Substitutions in a minibinder against TusB

The target was protein TusB from Gammaproteobacteria.

Target sequence: MLHIIKTVSALEDAMPLCSEQDDILLIEDAVYAANSQHNAFSHLKNRSVFVLESDAQARGIANRISPSLTIVNYSGFVELTAKQDKSLTWD

Starting binder sequence: SPFEFEDLFEALRERSPEIARELEDPRARRRAERAHSILSRVAREELGVDEEEESEILRMLVRNYHVLVDRPEEGLREFLRAFVEILRQ

Predicted complex (target, then binder):
């Protein structure tokens, strides 16, 4: 399953429902959790996590994204939606 | 045509009771109309999609509605270009 997360608070709500096989995509304000110094970053450990580049760039944090996460553009975004049969969007 | 707004609106209502409820709000409907207008123009005028591709794009829009509806125009264009590229492989 693909979990598309729009906010940091939504990440906290989504994590109890994410299995090991699920992909997590951070968009909008949720990209702030991609910094390893952010309080919410601990939720992302040992998970398959992607960050939308354009949203991170718009927020000035593209250079602070943990190297353990994968940065994707819109092509990568489309590929993630095609890889998983189901997706949930968390706001 | 699957890119007429009334066709998109009907498809969203049929496939998602949640989205159908959201579109009862006139402001939510205007946001959906904006996204549809941009995607329809890009699909037809920039990408020259055929009827089969339009049908696939409609299914993609229904599936990704909550991600796409409020994206800026360039984000909608880039997402749609990437999707159509995959269709044409």
């Amino acid at each position: 399953m693909l979990h598309i997360i729009k906010t940091v608070s939504a990440l906290e709500d989504a994590m109890p429902l994410c299995s090991e096989q699920d992909d997590i995509l951070l968009i909008e304000d949720a990209v702030y959790a991609a910094n390893s110094q952010h309080n919410a970053f601990s939720h992302l450990k040992n998970r398959s996590v992607f960050v939308l580049e354009s949203d991170a760039q718009a927020r000035g944090i593209a250079n602070r994204i943990s190297p353990s996460l994968t940065i994707v553009n819109y092509s990568g975004f489309v590929e993630l939606t095609a890889k998983q049969d189901k997706s949930l969007t968390w706001d | 045509s699957p890119f007429e707004f009334e066709d998109l609106f009907e498809a969203l209502r049929e496939r998602s009771p949640e989205i159908a409820r959201e579109l009862e709000d006139p402001r939510a409907r205007r946001r959906a109309e904006r996204a549809h207008s941009i995607l329809s123009r890009v699909a037809r005028e920039e990408l020259g999609v055929d009827e089969e591709e339009e049908s696939e794009i409609l299914r993609m829009l229904v599936r990704n509605y909550h991600v796409l509806v409020d994206r800026p125009e360039e984000g909608l264009r880039e997402f749609l270009r990437a999707f159509v590229e995959i269709l044409r492989q």

All structures and effects on binding described here came from computational prediction, and none was measured.

1. Scoring of E78L plus A82M placed the variant far below the starting design in predicted binding. Both positions sit in binder helix 5 and originally rested against target Y74. L78 kept that contact, but M82 lay against target V78 instead, and the binder shifted on the target. Methionine may have been too bulky for a space that suited alanine, although the loss of the glutamate could also have mattered. The starting design remained the running best.

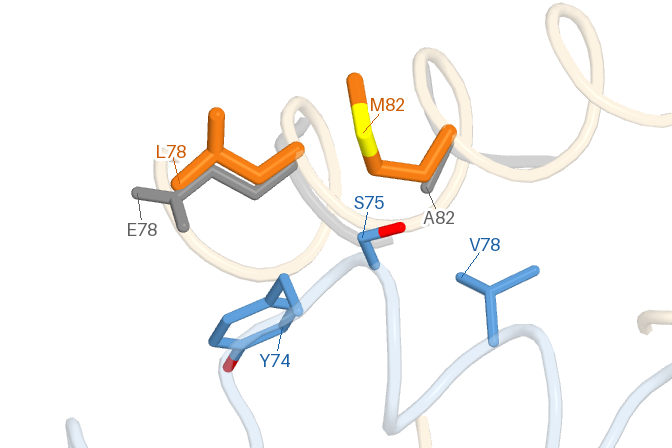
E78L and A82M near target Y74, S75 and V78, with old side chains in gray, new ones in orange and target residues in blue. These views use one predicted model apiece and draw its polar contacts as dashes; the text follows the consensus of the predictions, so the two can differ.

2. Provided I86F was present, the binder's hold on the target was predicted to tighten. Isoleucine at this helix 5 position touched target V78, while phenylalanine reached both V78 and target A82. Elsewhere, binder R63 settled against target T81, and binder V67 against target I27. The larger ring probably covered more of the nonpolar face of the target helix. I86F was carried forward in the new running best.

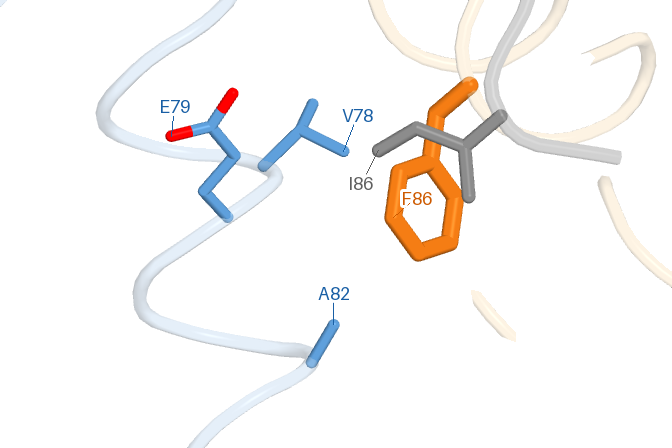
I86F beside target V78, E79 and A82.

3. The modelled grip of the R71L variant loosened sharply compared with the running best. From a binder loop, R71 had formed a salt bridge with target D55 and a hydrogen bond to target Y74. Leucine found no lasting partner, and the extra packing that binder R63 and V67 had just acquired disappeared. A short hydrocarbon side chain offers neither charge nor hydrogen bond donors, which likely explained the drop. R71 was retained.

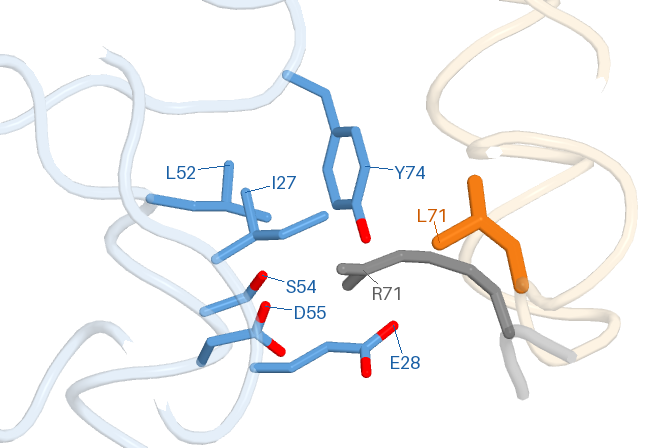
R71L with target E28, D55, Y74 and their neighbors.

4. Variant V67A was predicted to be affinity-enhancing relative to the running best. Valine in binder helix 4 had touched target I4, I27 and F77, whereas alanine touched only I4, and binder R63 also stopped packing against target T81. These losses did not explain the gain. One possibility is that the site was cramped and alanine let the helix sit more comfortably; alanine also favors helices more than the beta-branched valine does. V67A joined I86F in the running best.

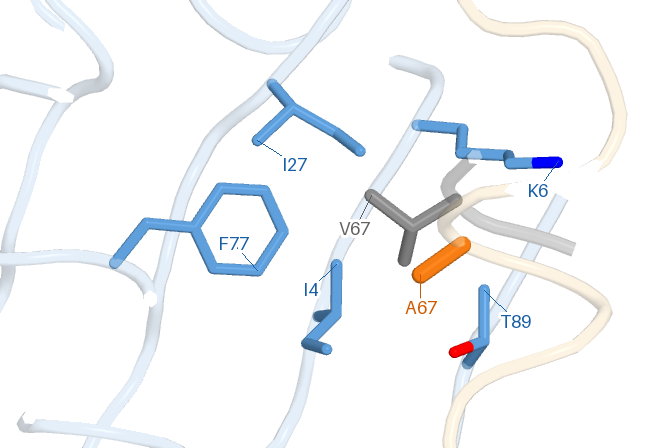
V67A among target I4, K6, I27, F77 and T89.

5. With the running best as the baseline, R63K left predicted affinity about where it was. Arginine in binder helix 4 had donated hydrogen bonds to the backbone of target T81, Q84 and D85. Lysine kept those to T81 and Q84. Either long, positively charged side chain can serve backbone carbonyls near the end of a helix, and the bond to D85 seemed to add little. The substitution was not adopted at this step.

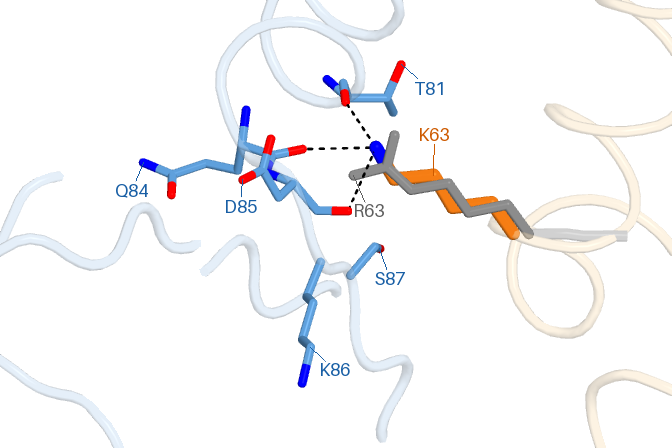
R63K beside target T81, Q84 and D85.

6. Scoring of F9E together with R63K placed the pair above the running best in predicted binding. Binder K63 again bonded to the backbone of target T81 and Q84, while position 9, in binder helix 1, made no consistent target contact as either residue. Since R63K alone had been neutral, the comparison pointed to F9E, at least alongside K63. The contacts offered no explanation, though an indirect effect on the binder's fold or charge was possible. Both substitutions were carried forward.

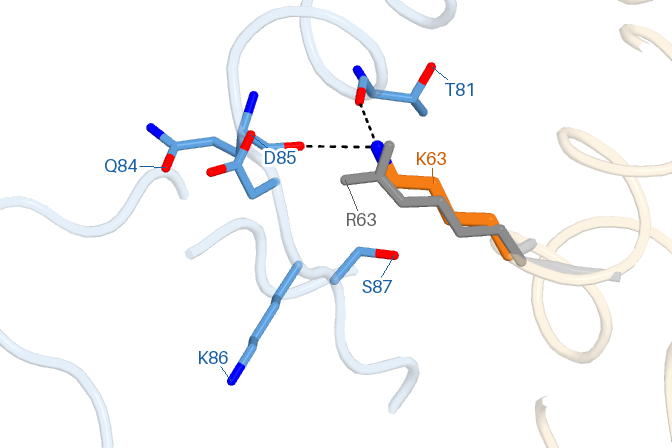
R63K, from the variant that also carried F9E, near target T81, Q84, D85 and S87.

7. With G75Q present, the binder's hold was expected to loosen relative to the running best. Glycine in binder helix 5 had only grazed target Y74, while glutamine lay against it and formed a hydrogen bond. Binder R15 and K63 gained contacts with target S87, and binder N64 a hydrogen bond to target T81, but binder A82 lost target V78. Making room for a side chain may have disturbed the seating of helix 5 by more than the added contacts could repay. G75 stayed.

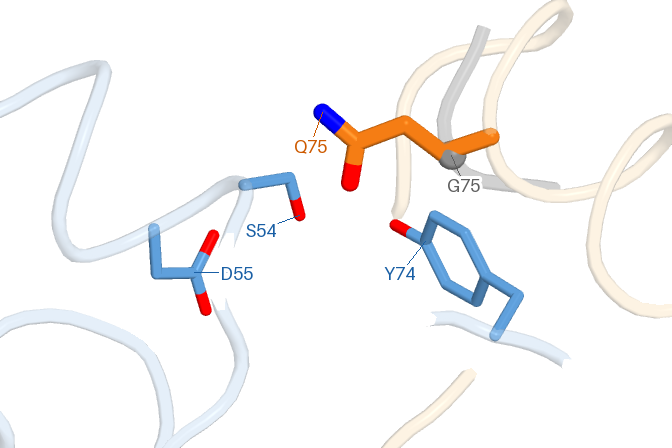
G75Q next to target S54, D55 and Y74.

8. The computed grip of the A67Q variant was much looser than that of the running best. Glutamine kept alanine's contact with target I4, reached target F77 and hydrogen bonded to target T89. Placing an amide among mostly nonpolar residues costs it favorable interactions with water, and it may also have crowded the site. With alanine ahead of both valine and glutamine, the simplest inference was that this helix 4 position needed a small side chain. A67 was kept.

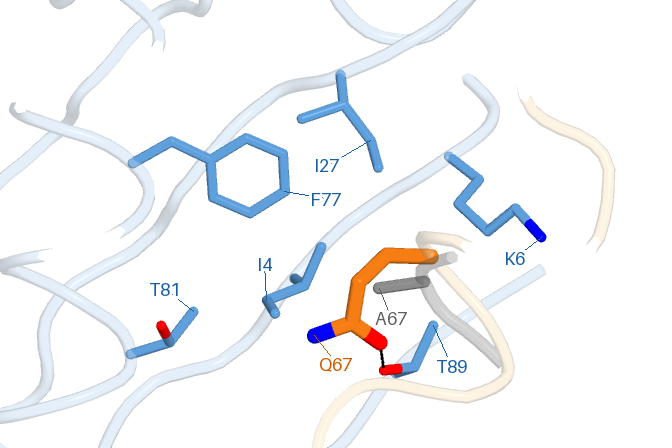
A67Q with target I4, F77, T89 and nearby residues.

9. Variant N64L was classed as affinity-preserving in the prediction. Asparagine in binder helix 4 had leaned on target T81 and hydrogen bonded to target S87. Leucine kept only the T81 contact. Either the hydrogen bond was worth little, as is common where water can replace it, or the more hydrophobic side chain made up the difference. The running best did not change.

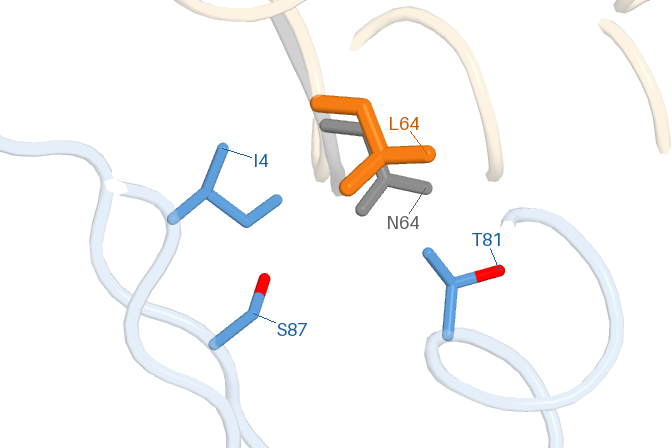
N64L near target I4, T81 and S87.

10. Against the running best, D70E combined with R71Y lowered predicted affinity. In the binder loop, D70 had brushed target K6, and E70 made no persistent contact. R71 by then formed salt bridges with both target E28 and D55. Tyrosine replaced these with packing against target E28 and Y74 and hydrogen bonds to D55 and Y74. Binder A67 gained target T89, while binder A82 lost target V78. Neutral contacts plausibly could not replace the charge pairing, although neither substitution was tested alone. Both were dropped.

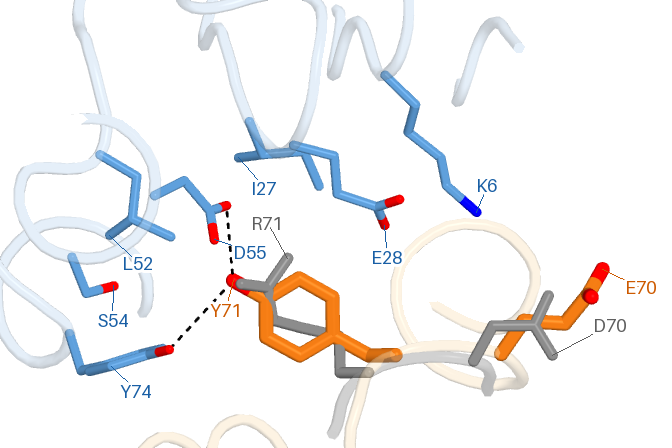
D70E and R71Y with target K6, E28, D55 and Y74.

11. Scoring of H66Q with R71M put predicted binding below the running best. In binder helix 4, Q66 reproduced histidine's backbone hydrogen bond to target K6 and its packing against target T89. M71 lay against target F77, giving up the salt bridges to target E28 and D55 and the hydrogen bond to target Y74. Binder A82 also parted from target V78. The contacts made the loss of arginine the likelier cause, without ruling out H66Q. Neither was kept.

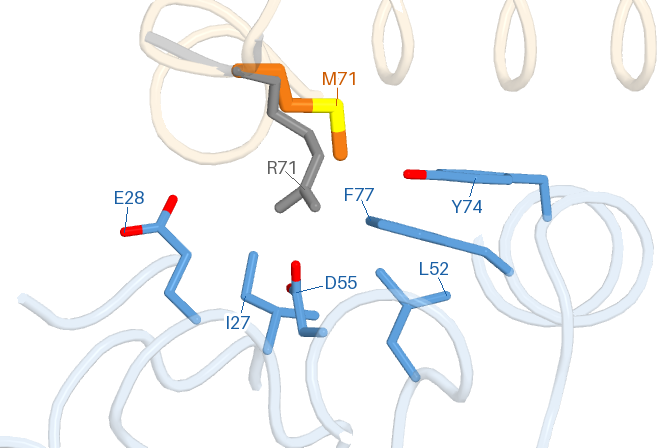
R71M, from the variant that also carried H66Q, near target E28, D55, Y74 and F77.

12. Once F79I was present, the modelled hold on the target weakened. In the running best, this helix 5 phenylalanine spanned target Y74, F77 and V78, whereas isoleucine reached only Y74. Binder L68 picked up a contact with target F77, but binder R71 lost its salt bridge to target E28. Hydrophobicity alone was apparently not enough, and the patch seemed to need the breadth of an aromatic ring. F79 stayed.

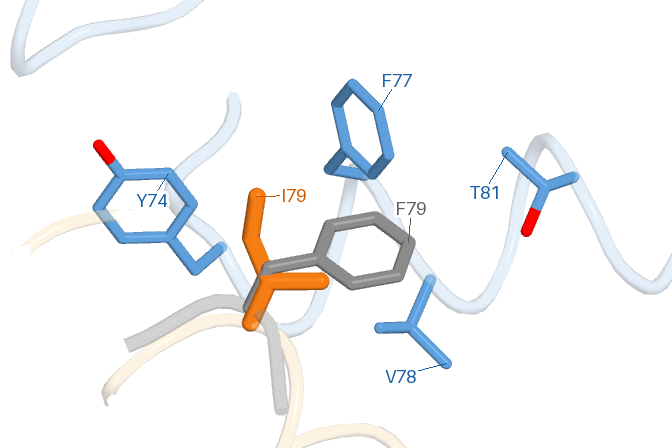
F79I facing target Y74, F77, V78 and T81.

13. The grip of the variant carrying K63R and F83I was predicted to loosen relative to the running best. Binder R63 bonded to the backbone of target T81 and Q84 just as lysine had, and I83 in binder helix 5 still touched target V78, so the contact partners did not explain the decline. Arginine and lysine had been level in variant 5, which hinted at poorer packing by the smaller I83, but that comparison preceded F9E and F83I was never isolated. The pair was discarded.

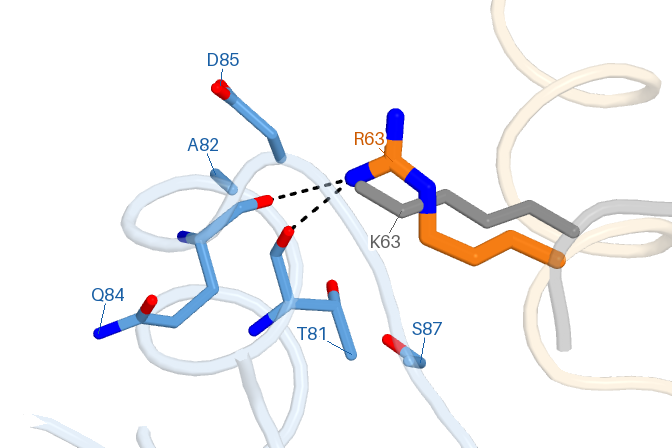
K63R, from the variant that also carried F83I, beside target T81, Q84 and D85.

14. Variant F79W was computed to be affinity-preserving. Tryptophan kept target Y74 and F77 but not V78, which binder A82 also lost. Meanwhile, binder M60 gained contacts with target T81 and A82, and binder L68 with target F77. Set beside F79I, this suggested that another large aromatic could fill the position, with gains and losses roughly cancelling. The running best kept F79.

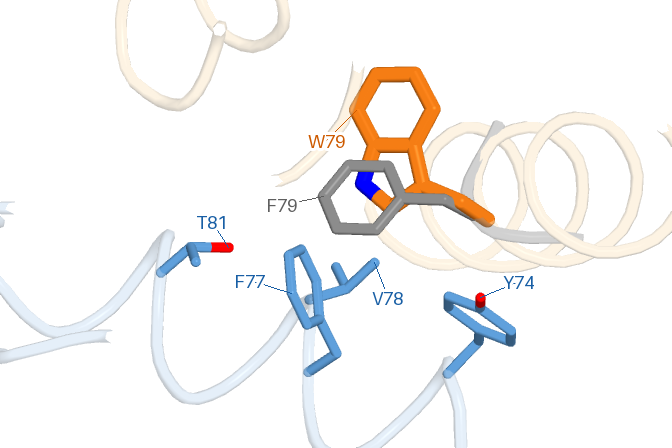
F79W facing target Y74, F77, V78 and T81.

15. Taking the running best as the reference, K63Q kept expected affinity near baseline. Lysine's hydrogen bonds to the backbone of target T81 and Q84 disappeared, and glutamine made only glancing contact with target T81, D85 and S87. Together with the neutral R63K result, this implied that binder position 63 contributed less than its hydrogen bonds suggested and did not require a positive charge. K63 remained.

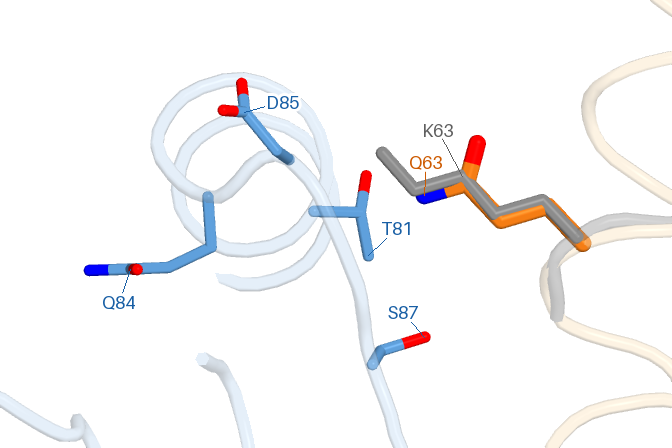
K63Q near target T81, Q84, D85 and S87.

16. Scoring of F79T plus F86Y placed the variant below the running best in modelled binding. In binder helix 5, Y86 preserved the contacts with target V78 and A82, but T79 retained only target F77, losing Y74 and V78. As with F79I, binder L68 gained target F77 and the salt bridge from binder R71 to target E28 broke. That resemblance suggested the missing ring at position 79 mattered, though a cost from the tyrosine hydroxyl could not be excluded. Neither substitution was adopted.

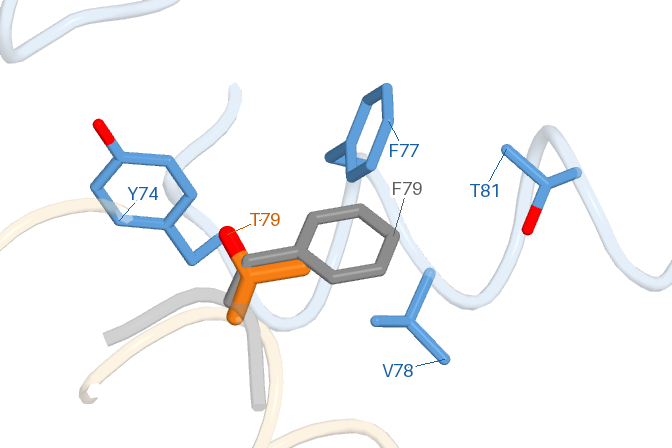
F79T, from the variant that also carried F86Y, with target Y74, F77, V78 and T81.

17. The predicted grip of the R71F variant fell far short of the running best. Phenylalanine rested against target F77, but the salt bridges to target E28 and D55 and the hydrogen bond to target Y74 were gone, as was the contact between binder A82 and target V78. As with leucine, a nonpolar side chain seemed a poor match for this acidic site, even when it found something to pack against. R71 was retained.

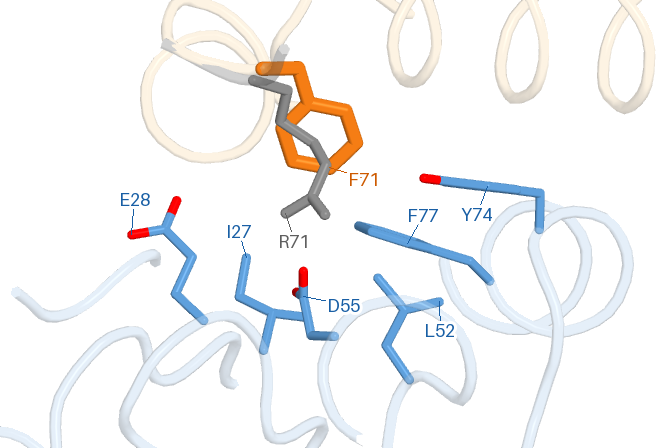
R71F among target E28, D55, Y74 and F77.

The overall best was variant 6, which carried F9E, R63K, V67A and I86F and ranked far above the starting design in predicted binding, with a confidently modelled interface.

Final binder sequence: SPFEFEDLEEALRERSPEIARELEDPRARRRAERAHSILSRVAREELGVDEEEESEILRMLVKNYHALVDRPEEGLREFLRAFVEFLRQ

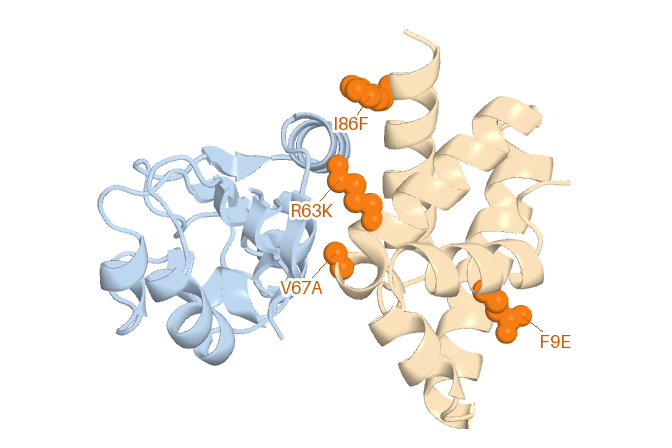
The whole final complex, with the target in pale blue, the binder in pale orange and the side chains that differ from the start as orange spheres.

For a binder to this face of TusB, the predictions favored a charged anchor beside an aromatic patch. The anchor was arginine at binder position 71, paired with target E28 and D55 and hydrogen bonded to target Y74. Every variant that replaced it ranked lower, the single leucine and phenylalanine substitutions by a wide margin. The patch came from binder helix 5, which covered target Y74, F77, V78 and A82. Binder position 79 did best with phenylalanine or tryptophan, and position 86 preferred phenylalanine to isoleucine. Keeping binder E78, A82 and F83 was also favored, although that evidence came only from paired substitutions.

Where the chains approached closely, the predictions favored small residues: alanine at binder position 67, against target I4, and glycine at 75, beside target Y74. Binder positions 63 and 64 were more forgiving, accepting glutamine and leucine respectively despite lost hydrogen bonds. Glutamate at binder position 9 was favored alongside K63 without steadily touching the target. The changes to avoid were removing the charge at 71, replacing the ring at 79 with a smaller branched side chain, and putting a bulkier residue such as glutamine at 67 or 75, where added contacts came with weaker predicted binding.